Designing a minibinder against the bS18 alanine acetyltransferase

The target was [ribosomal protein bS18]-alanine N-acetyltransferase from Gammaproteobacteria.

Target sequence: MSAVLETPVPVFRPMTDADLDQIIQIENSAYTHPWTEMIFLDCLRVGYSCWIMEVDETIIAYGVMSVVAGECHLLNLCVKPDQQNSGYGSLLLEHLLILAREHKANIAFLEVRPSNHVALHLYQQAGFDEVGMRRNYYPAVIGREDAIILARHLA

Starting binder: MTLEEYRKRFMNGEDIEKAFAELMERFKDDPELLSLIQLHYAIEVETEPPPPAGWALIAAIEEAEK

Computed backbone of the complex, before any changes:
Amino acid sequence: MSAVLETPVPVFRPMTDADLDQIIQIENSAYTHPWTEMIFLDCLRVGYSCWIMEVDETIIAYGVMSVVAGECHLLNLCVKPDQQNSGYGSLLLEHLLILAREHKANIAFLEVRPSNHVALHLYQQAGFDEVGMRRNYYPAVIGREDAIILARHLA
Amino acid sequence: MTLEEYRKRFMNGEDIEKAFAELMERFKDDPELLSLIQLHYAIEVETEPPPPAGWALIAAIEEAEK
């Protein structure tokens, strides 16, 4: 990750309502069926962990996770498309997992498309292992694609 | 159907929309749980980014019922 060591140090902070205009711009550029502003607002209101990663005062990534009953569920992890493959996703993930342990989670779960090789590599390097699969869960160009369920123990 | 059986349905991806509809009916008189179920429905059914597993909802329901 030497390129990450040579870049400005990111700043992590809680998400607020004031961030949502910028977050929605990123979300819309990253996905065909993005989360809506109301979904983010509801996550904030129910008390899920919603965090921003900034570099040079610019929001470049954000994540949302639920931590309940000893389980962390990563609900969204997004890096600005023009900043992907720079190690920022891994840094945000590590920050969230530290927070999950502080909130008493002993296991973290997430789901990913098998065809999302970048995300799959990121999660495997972070110590996640495949524990299940949801058949034909995601829409795809032709037909549907499975969802891989990944888990990591948080010691 | 028990909450553990719903957890298995969500983990396996089996009849997700039916499971949400059944939970919404089961908890229709509890506005806070109903809103939580609707939030997870929107995330998991109406969007395409990595969706939450529906069993995150089950864990939240179990915690709320303590």

The structures and binding effects described here, however plausible, were computed and never measured.

The first mutant carried Ala59Lys in the binder's fourth helix, where alanine grazed the target's Val68, Ala69 and Glu71. It was predicted to underperform the starting design, which remained the incumbent, or best design so far. The lysine formed a salt bridge with Glu71, but perhaps this did not repay the cost of immobilizing a long, flexible side chain.

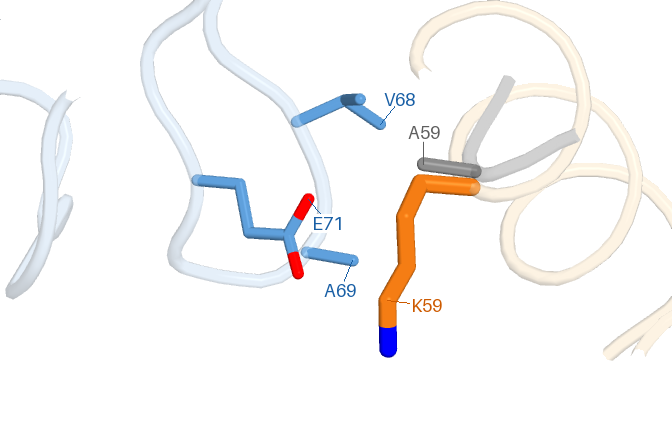
Ala59Lys near the target's Val68, Ala69 and Glu71, with the old side chain gray, the new one orange and target residues blue. The close-ups each come from a single predicted structure, whose polar contacts are dashed; some don't hold up in repeat predictions, and the text doesn't count them.

Leu39Tyr, Ile43Phe and Thr47Leu came together. In the binder's third helix, Leu39 lay against the target's Ile39, Asp42, Cys43 and Val46, and Ile43 against its Trp35 and Ile39. In the following loop, Thr47 met the target's Pro34 and Trp35. Set against the incumbent, this variant was a far weaker predicted binder. It could not be placed reliably, though three larger side chains may have overfilled a snug surface.

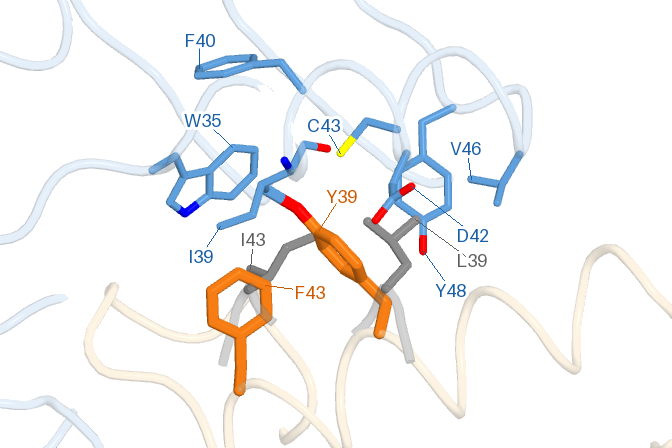
Leu39Tyr and Ile43Phe near the target's Trp35, Ile39, Cys43 and Val46.

Met24Lys altered a second-helix residue with no lasting target contact, while Trp55Ile replaced a fourth-helix ring resting on the target's His73, Phe109 and Ile149. With both, the modelled complex seemed about as tightly bound, and the incumbent stayed. Lys24 made no steady contact either. Ile55 kept only His73, while the binder's Met11 picked up Ile149, suggesting that the large ring was dispensable.

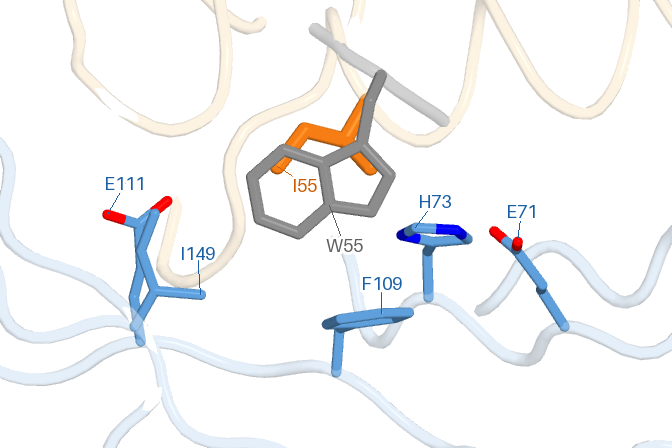
Trp55Ile near the target's His73, Phe109 and Ile149.

Glu44Gly removed a third-helix side chain that made a salt bridge with the target's Arg134 and both hydrogen-bonded to and packed against its Tyr137. This binder was predicted to underperform the incumbent. Glycine only brushed Tyr137, so the lost polar bonds were the likely cause, perhaps along with glycine's tendency to loosen helices.

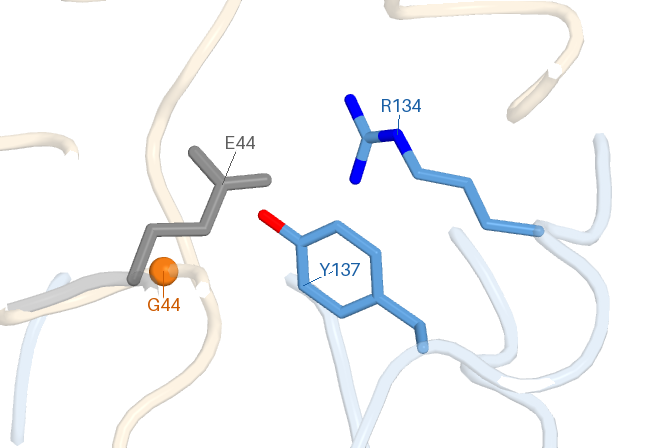
Glu44Gly near the target's Arg134 and Tyr137.

Pro51Asp changed a loop residue lightly touching the target's Glu111 and Tyr137, and Gly54Gln a fourth-helix residue without steady contacts. The variant was a weaker predicted binder than the incumbent. Its placement was too uncertain to interpret. Repulsion between the new aspartate and Glu111 was possible, but the two mutations were not separated.

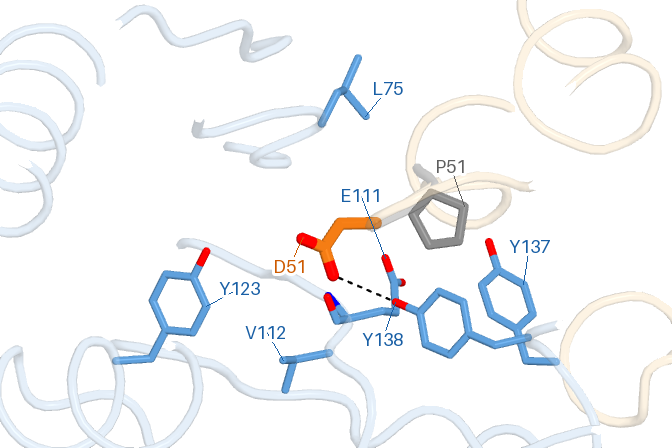
Pro51Asp near the target's Leu75, Glu111 and Tyr137.

Ala42Glu, Glu48His and Glu63Asp followed. Ala42, in the third helix, touched the target's Ile39. Glu48, in the loop, packed on the target's His33 and hydrogen-bonded to it, including backbone to backbone. Glu63, in the fourth helix, leaned on the target's Val68. With these mutations, the modelled complex seemed more loosely bound. All three kept their packing partners, but Glu42 sat near the target's like-charged Asp42. His48 reached the target's Pro139 yet retained only the backbone bond to His33, and the binder's Glu44 stopped packing on Tyr137. Any of these could have contributed.

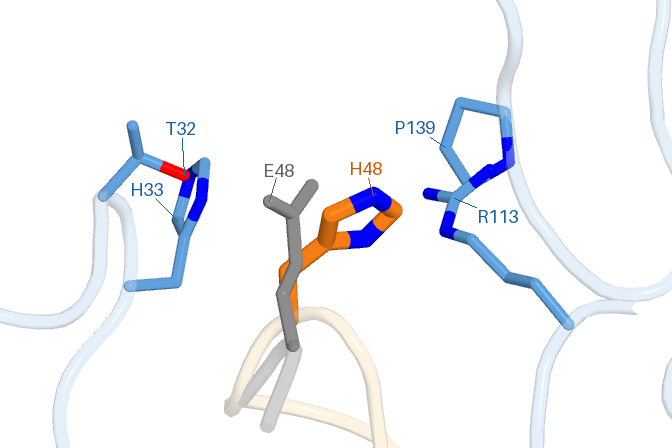
Glu48His near the target's Thr32, His33, Arg113 and Pro139.

Another mutant combined Met11Phe, Glu48Asp and Pro51Ser. Met11, in the first helix, skimmed the target's Met133, Arg134 and Ile149, while Glu48 held His33 and Pro51 grazed Glu111 and Tyr137. This binder was predicted to outbind the incumbent and replaced it, carrying all three mutations forward. Phe11 packed on the target's Gly132 and Ile149 and made a backbone hydrogen bond to Arg134. Asp48 kept the backbone bond and packing with His33 and formed a salt bridge with the target's Arg113, while Ser51 made only light contacts. Fuller packing and charge pairing were both plausible contributors.

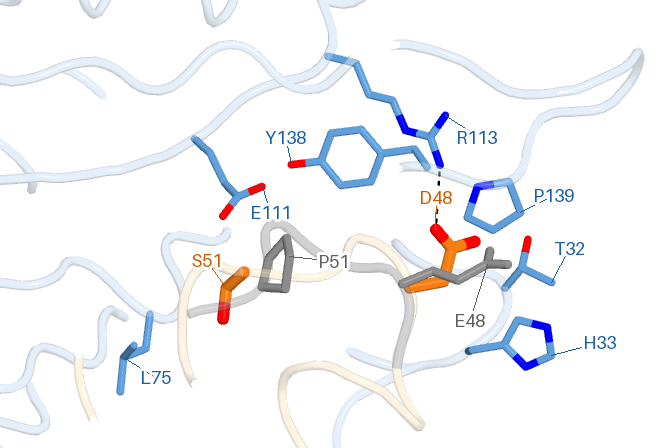
Glu48Asp and Pro51Ser near the target's His33, Leu75, Glu111 and Arg113.

Ser51Glu and Trp55Asp replaced a serine brushing the target's Leu75, Glu111 and Tyr137 and a tryptophan resting on its His73 and Phe109. Set against the incumbent, the variant was a far weaker predicted binder. Glu51 hydrogen-bonded to the target's Tyr123, and Asp55 paired with Arg134, but the binder's Glu44 lost its own bridge to that arginine. Trading nonpolar packing for charges, which are costly to strip of water, probably hurt.

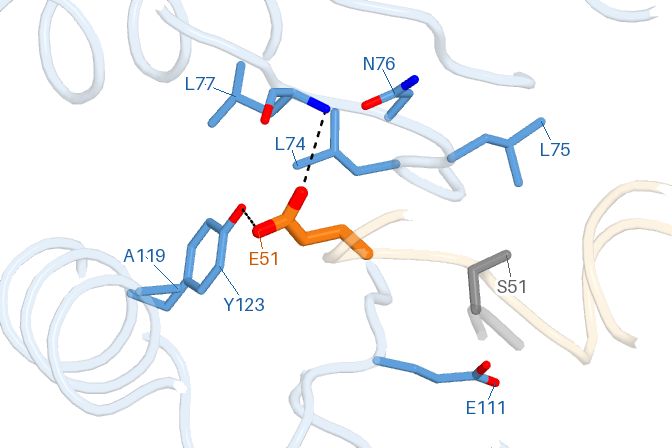
Ser51Glu near the target's Leu75, Glu111 and Tyr123, with the old binder laid onto the new pose.

Ile16Ala shortened a second-helix residue touching the target's Tyr137, and Pro52Thr changed a loop residue lying against its Glu111. With these, the modelled complex seemed more tightly bound, and both entered the incumbent. Ala16 still touched Tyr137. Thr52 hydrogen-bonded to the target's His73 and packed on Leu110, while the binder's Asp48 gained contacts with Tyr31 and Thr32. Unlike proline, threonine can donate hydrogen bonds, which may have helped seat the loop, though neither mutation was tested alone.

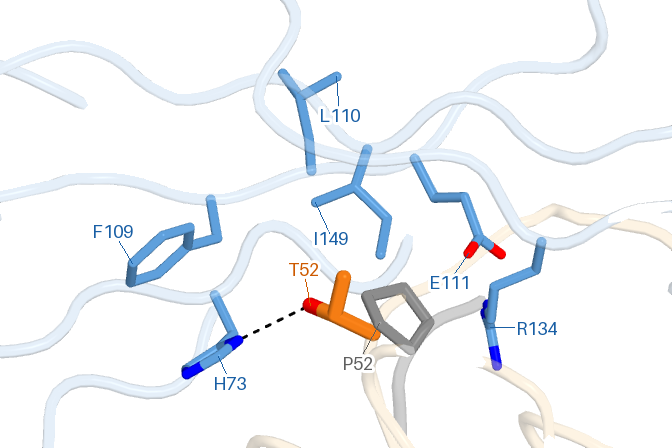
Pro52Thr near the target's His73, Leu110 and Glu111.

Trp55Met came alone, replacing the ring against the target's His73, Phe109 and Ile149. This binder was predicted to outbind the incumbent and took its place. Met55 kept His73 and Phe109 but not Ile149, and a little packing was lost elsewhere, so the contacts did not explain the gain. Flexible, nonpolar methionine may have fitted more comfortably than bulky tryptophan, branched isoleucine or charged aspartate.

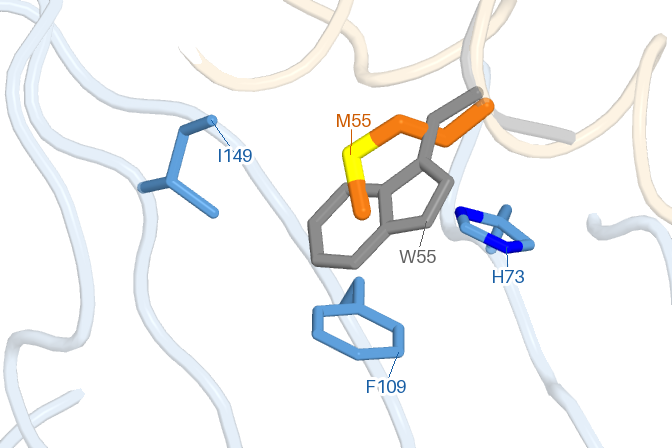
Trp55Met near the target's His73, Phe109 and Ile149.

Phe10Leu changed a first-helix residue whose backbone hydrogen-bonded to the target's Arg134. The variant was a roughly equivalent predicted binder, so the incumbent kept phenylalanine. Leucine preserved the bond, and the binder's Thr52 added a backbone bond to His73. An aromatic ring was apparently unnecessary here.

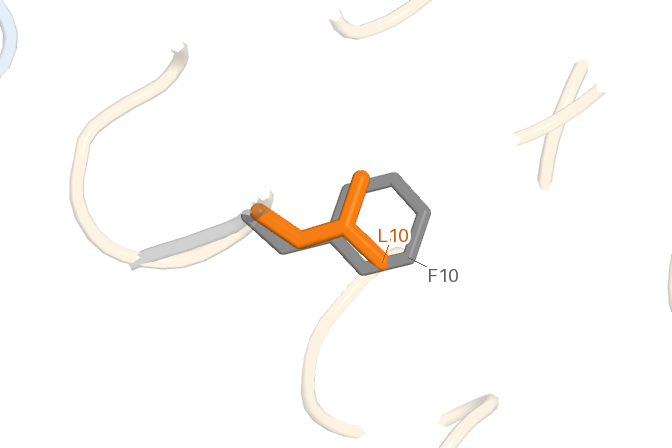
Phe10Leu, with no target residue close enough to be drawn.

Asn12Leu altered a first-helix residue at the fringe of the target's Met133 and Arg134. With it, the modelled complex seemed just about as tightly bound, and the mutation was not kept. Leucine made the same glancing contacts, probably too slight for its hydrophobicity to matter.

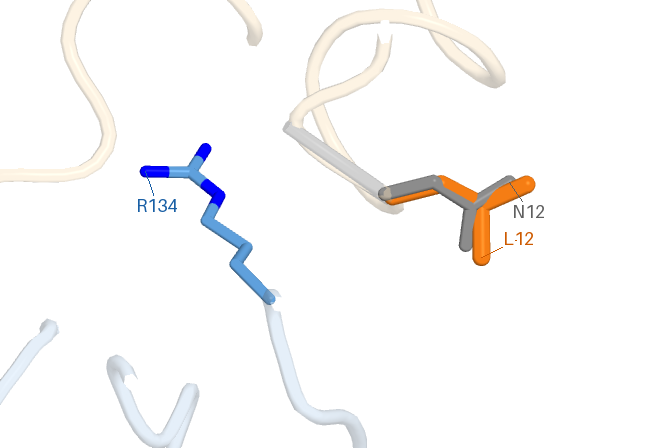
Asn12Leu near the target's Arg134.

Phe10Gly removed the side chain from the residue whose backbone held the target's Arg134. This binder was predicted to underperform the incumbent by a wide margin. The bond disappeared, and the binder's neighboring Phe11 lost the target's Val131, Gly132 and Ile149. Since leucine had been tolerated, a substantial, helix-friendly side chain probably kept this stretch of the binder in position.

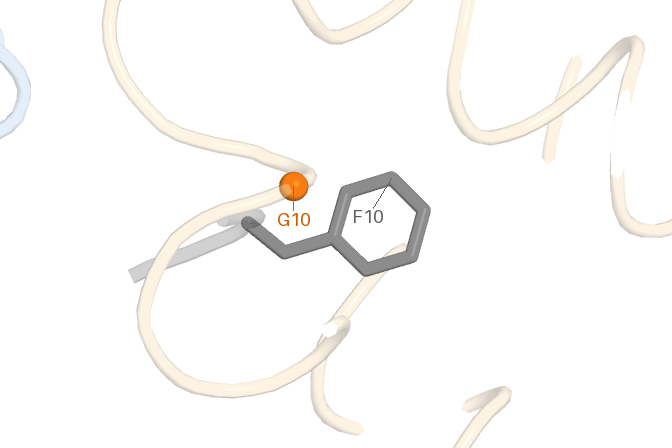
Phe10Gly, with the old binder laid onto the new pose and no target residue close enough to be drawn.

Ala56Ile enlarged a fourth-helix residue sitting against the target's His73. Set against the incumbent, this variant was a far weaker predicted binder. Isoleucine additionally reached the target's Ser66 and Leu75, but the binder's Arg7 lost its salt bridge with Glu71, and Phe11 lost Val131 and Gly132. The added bulk may have acted as a wedge, gaining local contacts at the first helix's expense.

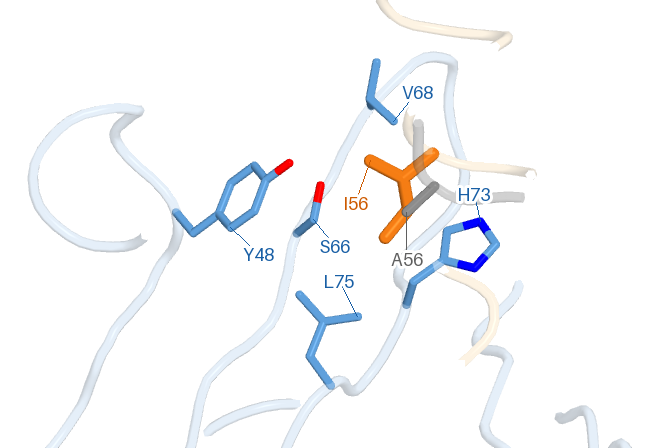
Ala56Ile near the target's Ser66, His73 and Leu75.

Glu44Arg reversed the charge of the residue bonded to the target's Arg134 and Tyr137. With it, the modelled complex seemed much more loosely bound. Arg44 only grazed Tyr137 and the binder shifted, making some new contacts but losing Phe10's bond to Arg134 and Thr47's packing on the target's Pro34 and Trp35. Glycine had removed an attraction, and arginine probably added repulsion as well.

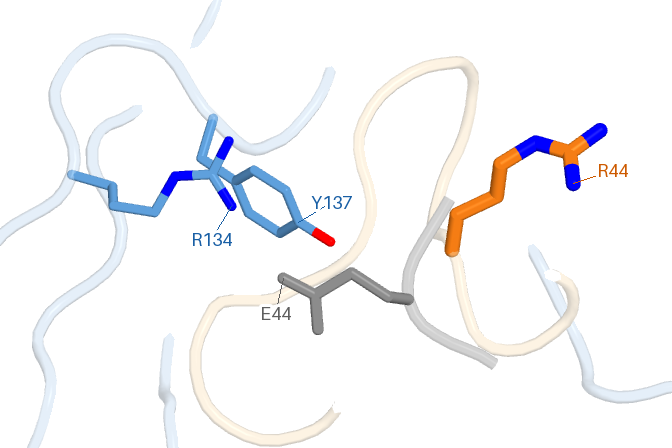
Glu44Arg near the target's Arg134 and Tyr137.

Phe10Ile, Leu36Met and Glu63Asp came together. Phe10 made its backbone bond to the target's Arg134, Leu36 in the third helix skimmed the target's Val46 and Tyr48, and Glu63 touched its Val68. This binder was predicted to fall far short of the incumbent. Ile10 and Asp63 kept their contacts and Met36 packed on Val46, so the interface offered no explanation. Isoleucine and aspartate suit helices less well than leucine and glutamate, but no single mutation could be blamed.

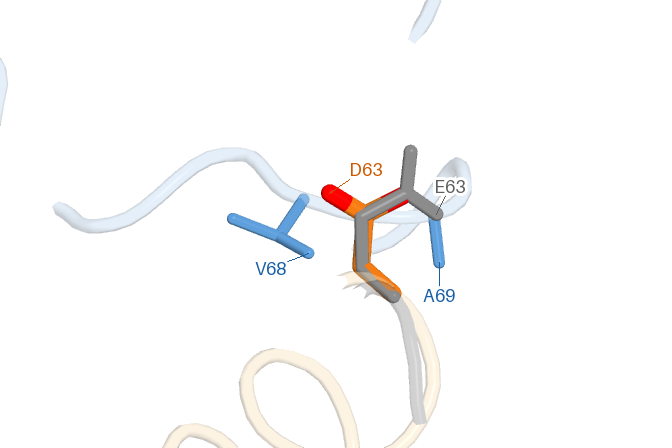
Glu63Asp near the target's Val68 and Ala69.

The best design overall carried Met11Phe, Ile16Ala, Glu48Asp, Pro51Ser, Pro52Thr and Trp55Met. It was predicted to bind far better than the starting design, with a confidently modelled interface.

Final binder: MTLEEYRKRFFNGEDAEKAFAELMERFKDDPELLSLIQLHYAIEVETDPPSTAGMALIAAIEEAEK

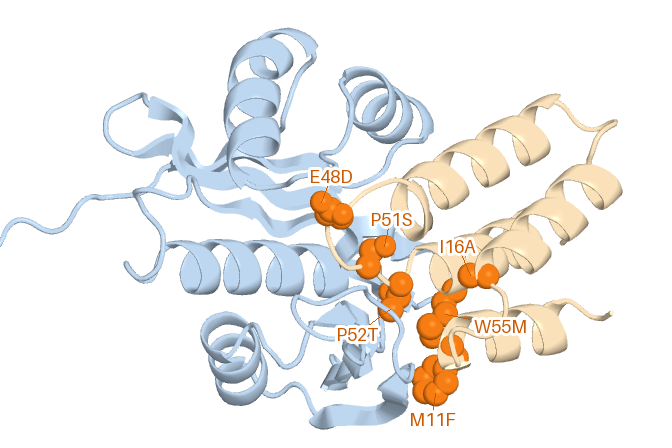
The whole final complex, with the target pale blue, the binder pale orange and side chains that differ from the start as orange spheres.

The predictions favored a binder that held the target's Arg134 through both the Glu44 salt bridge and backbone bonds from residues 10 and 11. Position 10 accepted phenylalanine or leucine, while Phe11 covered the target's Val131, Gly132 and Ile149, and Arg7 paired with its Glu71. The binder's Leu39, Ala42, Ile43 and Thr47 supplied modestly sized packing around the target's Trp35 and Ile39, and His40 hydrogen-bonded to the target's Tyr48. In the loop, the favored side chains were short and polar, though only tested in combinations: Asp48 at the target's Tyr31 to His33, Ser51 by Glu111 and Thr52 at His73. Against the target's His73 and Phe109, flexible Met55 did best, with small Ala56 beside it.

The predictions disfavored removing or reversing the charge at binder position 44, glycine at 10, lysine at 59 and extra bulk at 56. Less certainly, because these came in groups, they disfavored acids at 42, 51 and 55, aspartate at 63, and enlarging 39, 43 and 47 together.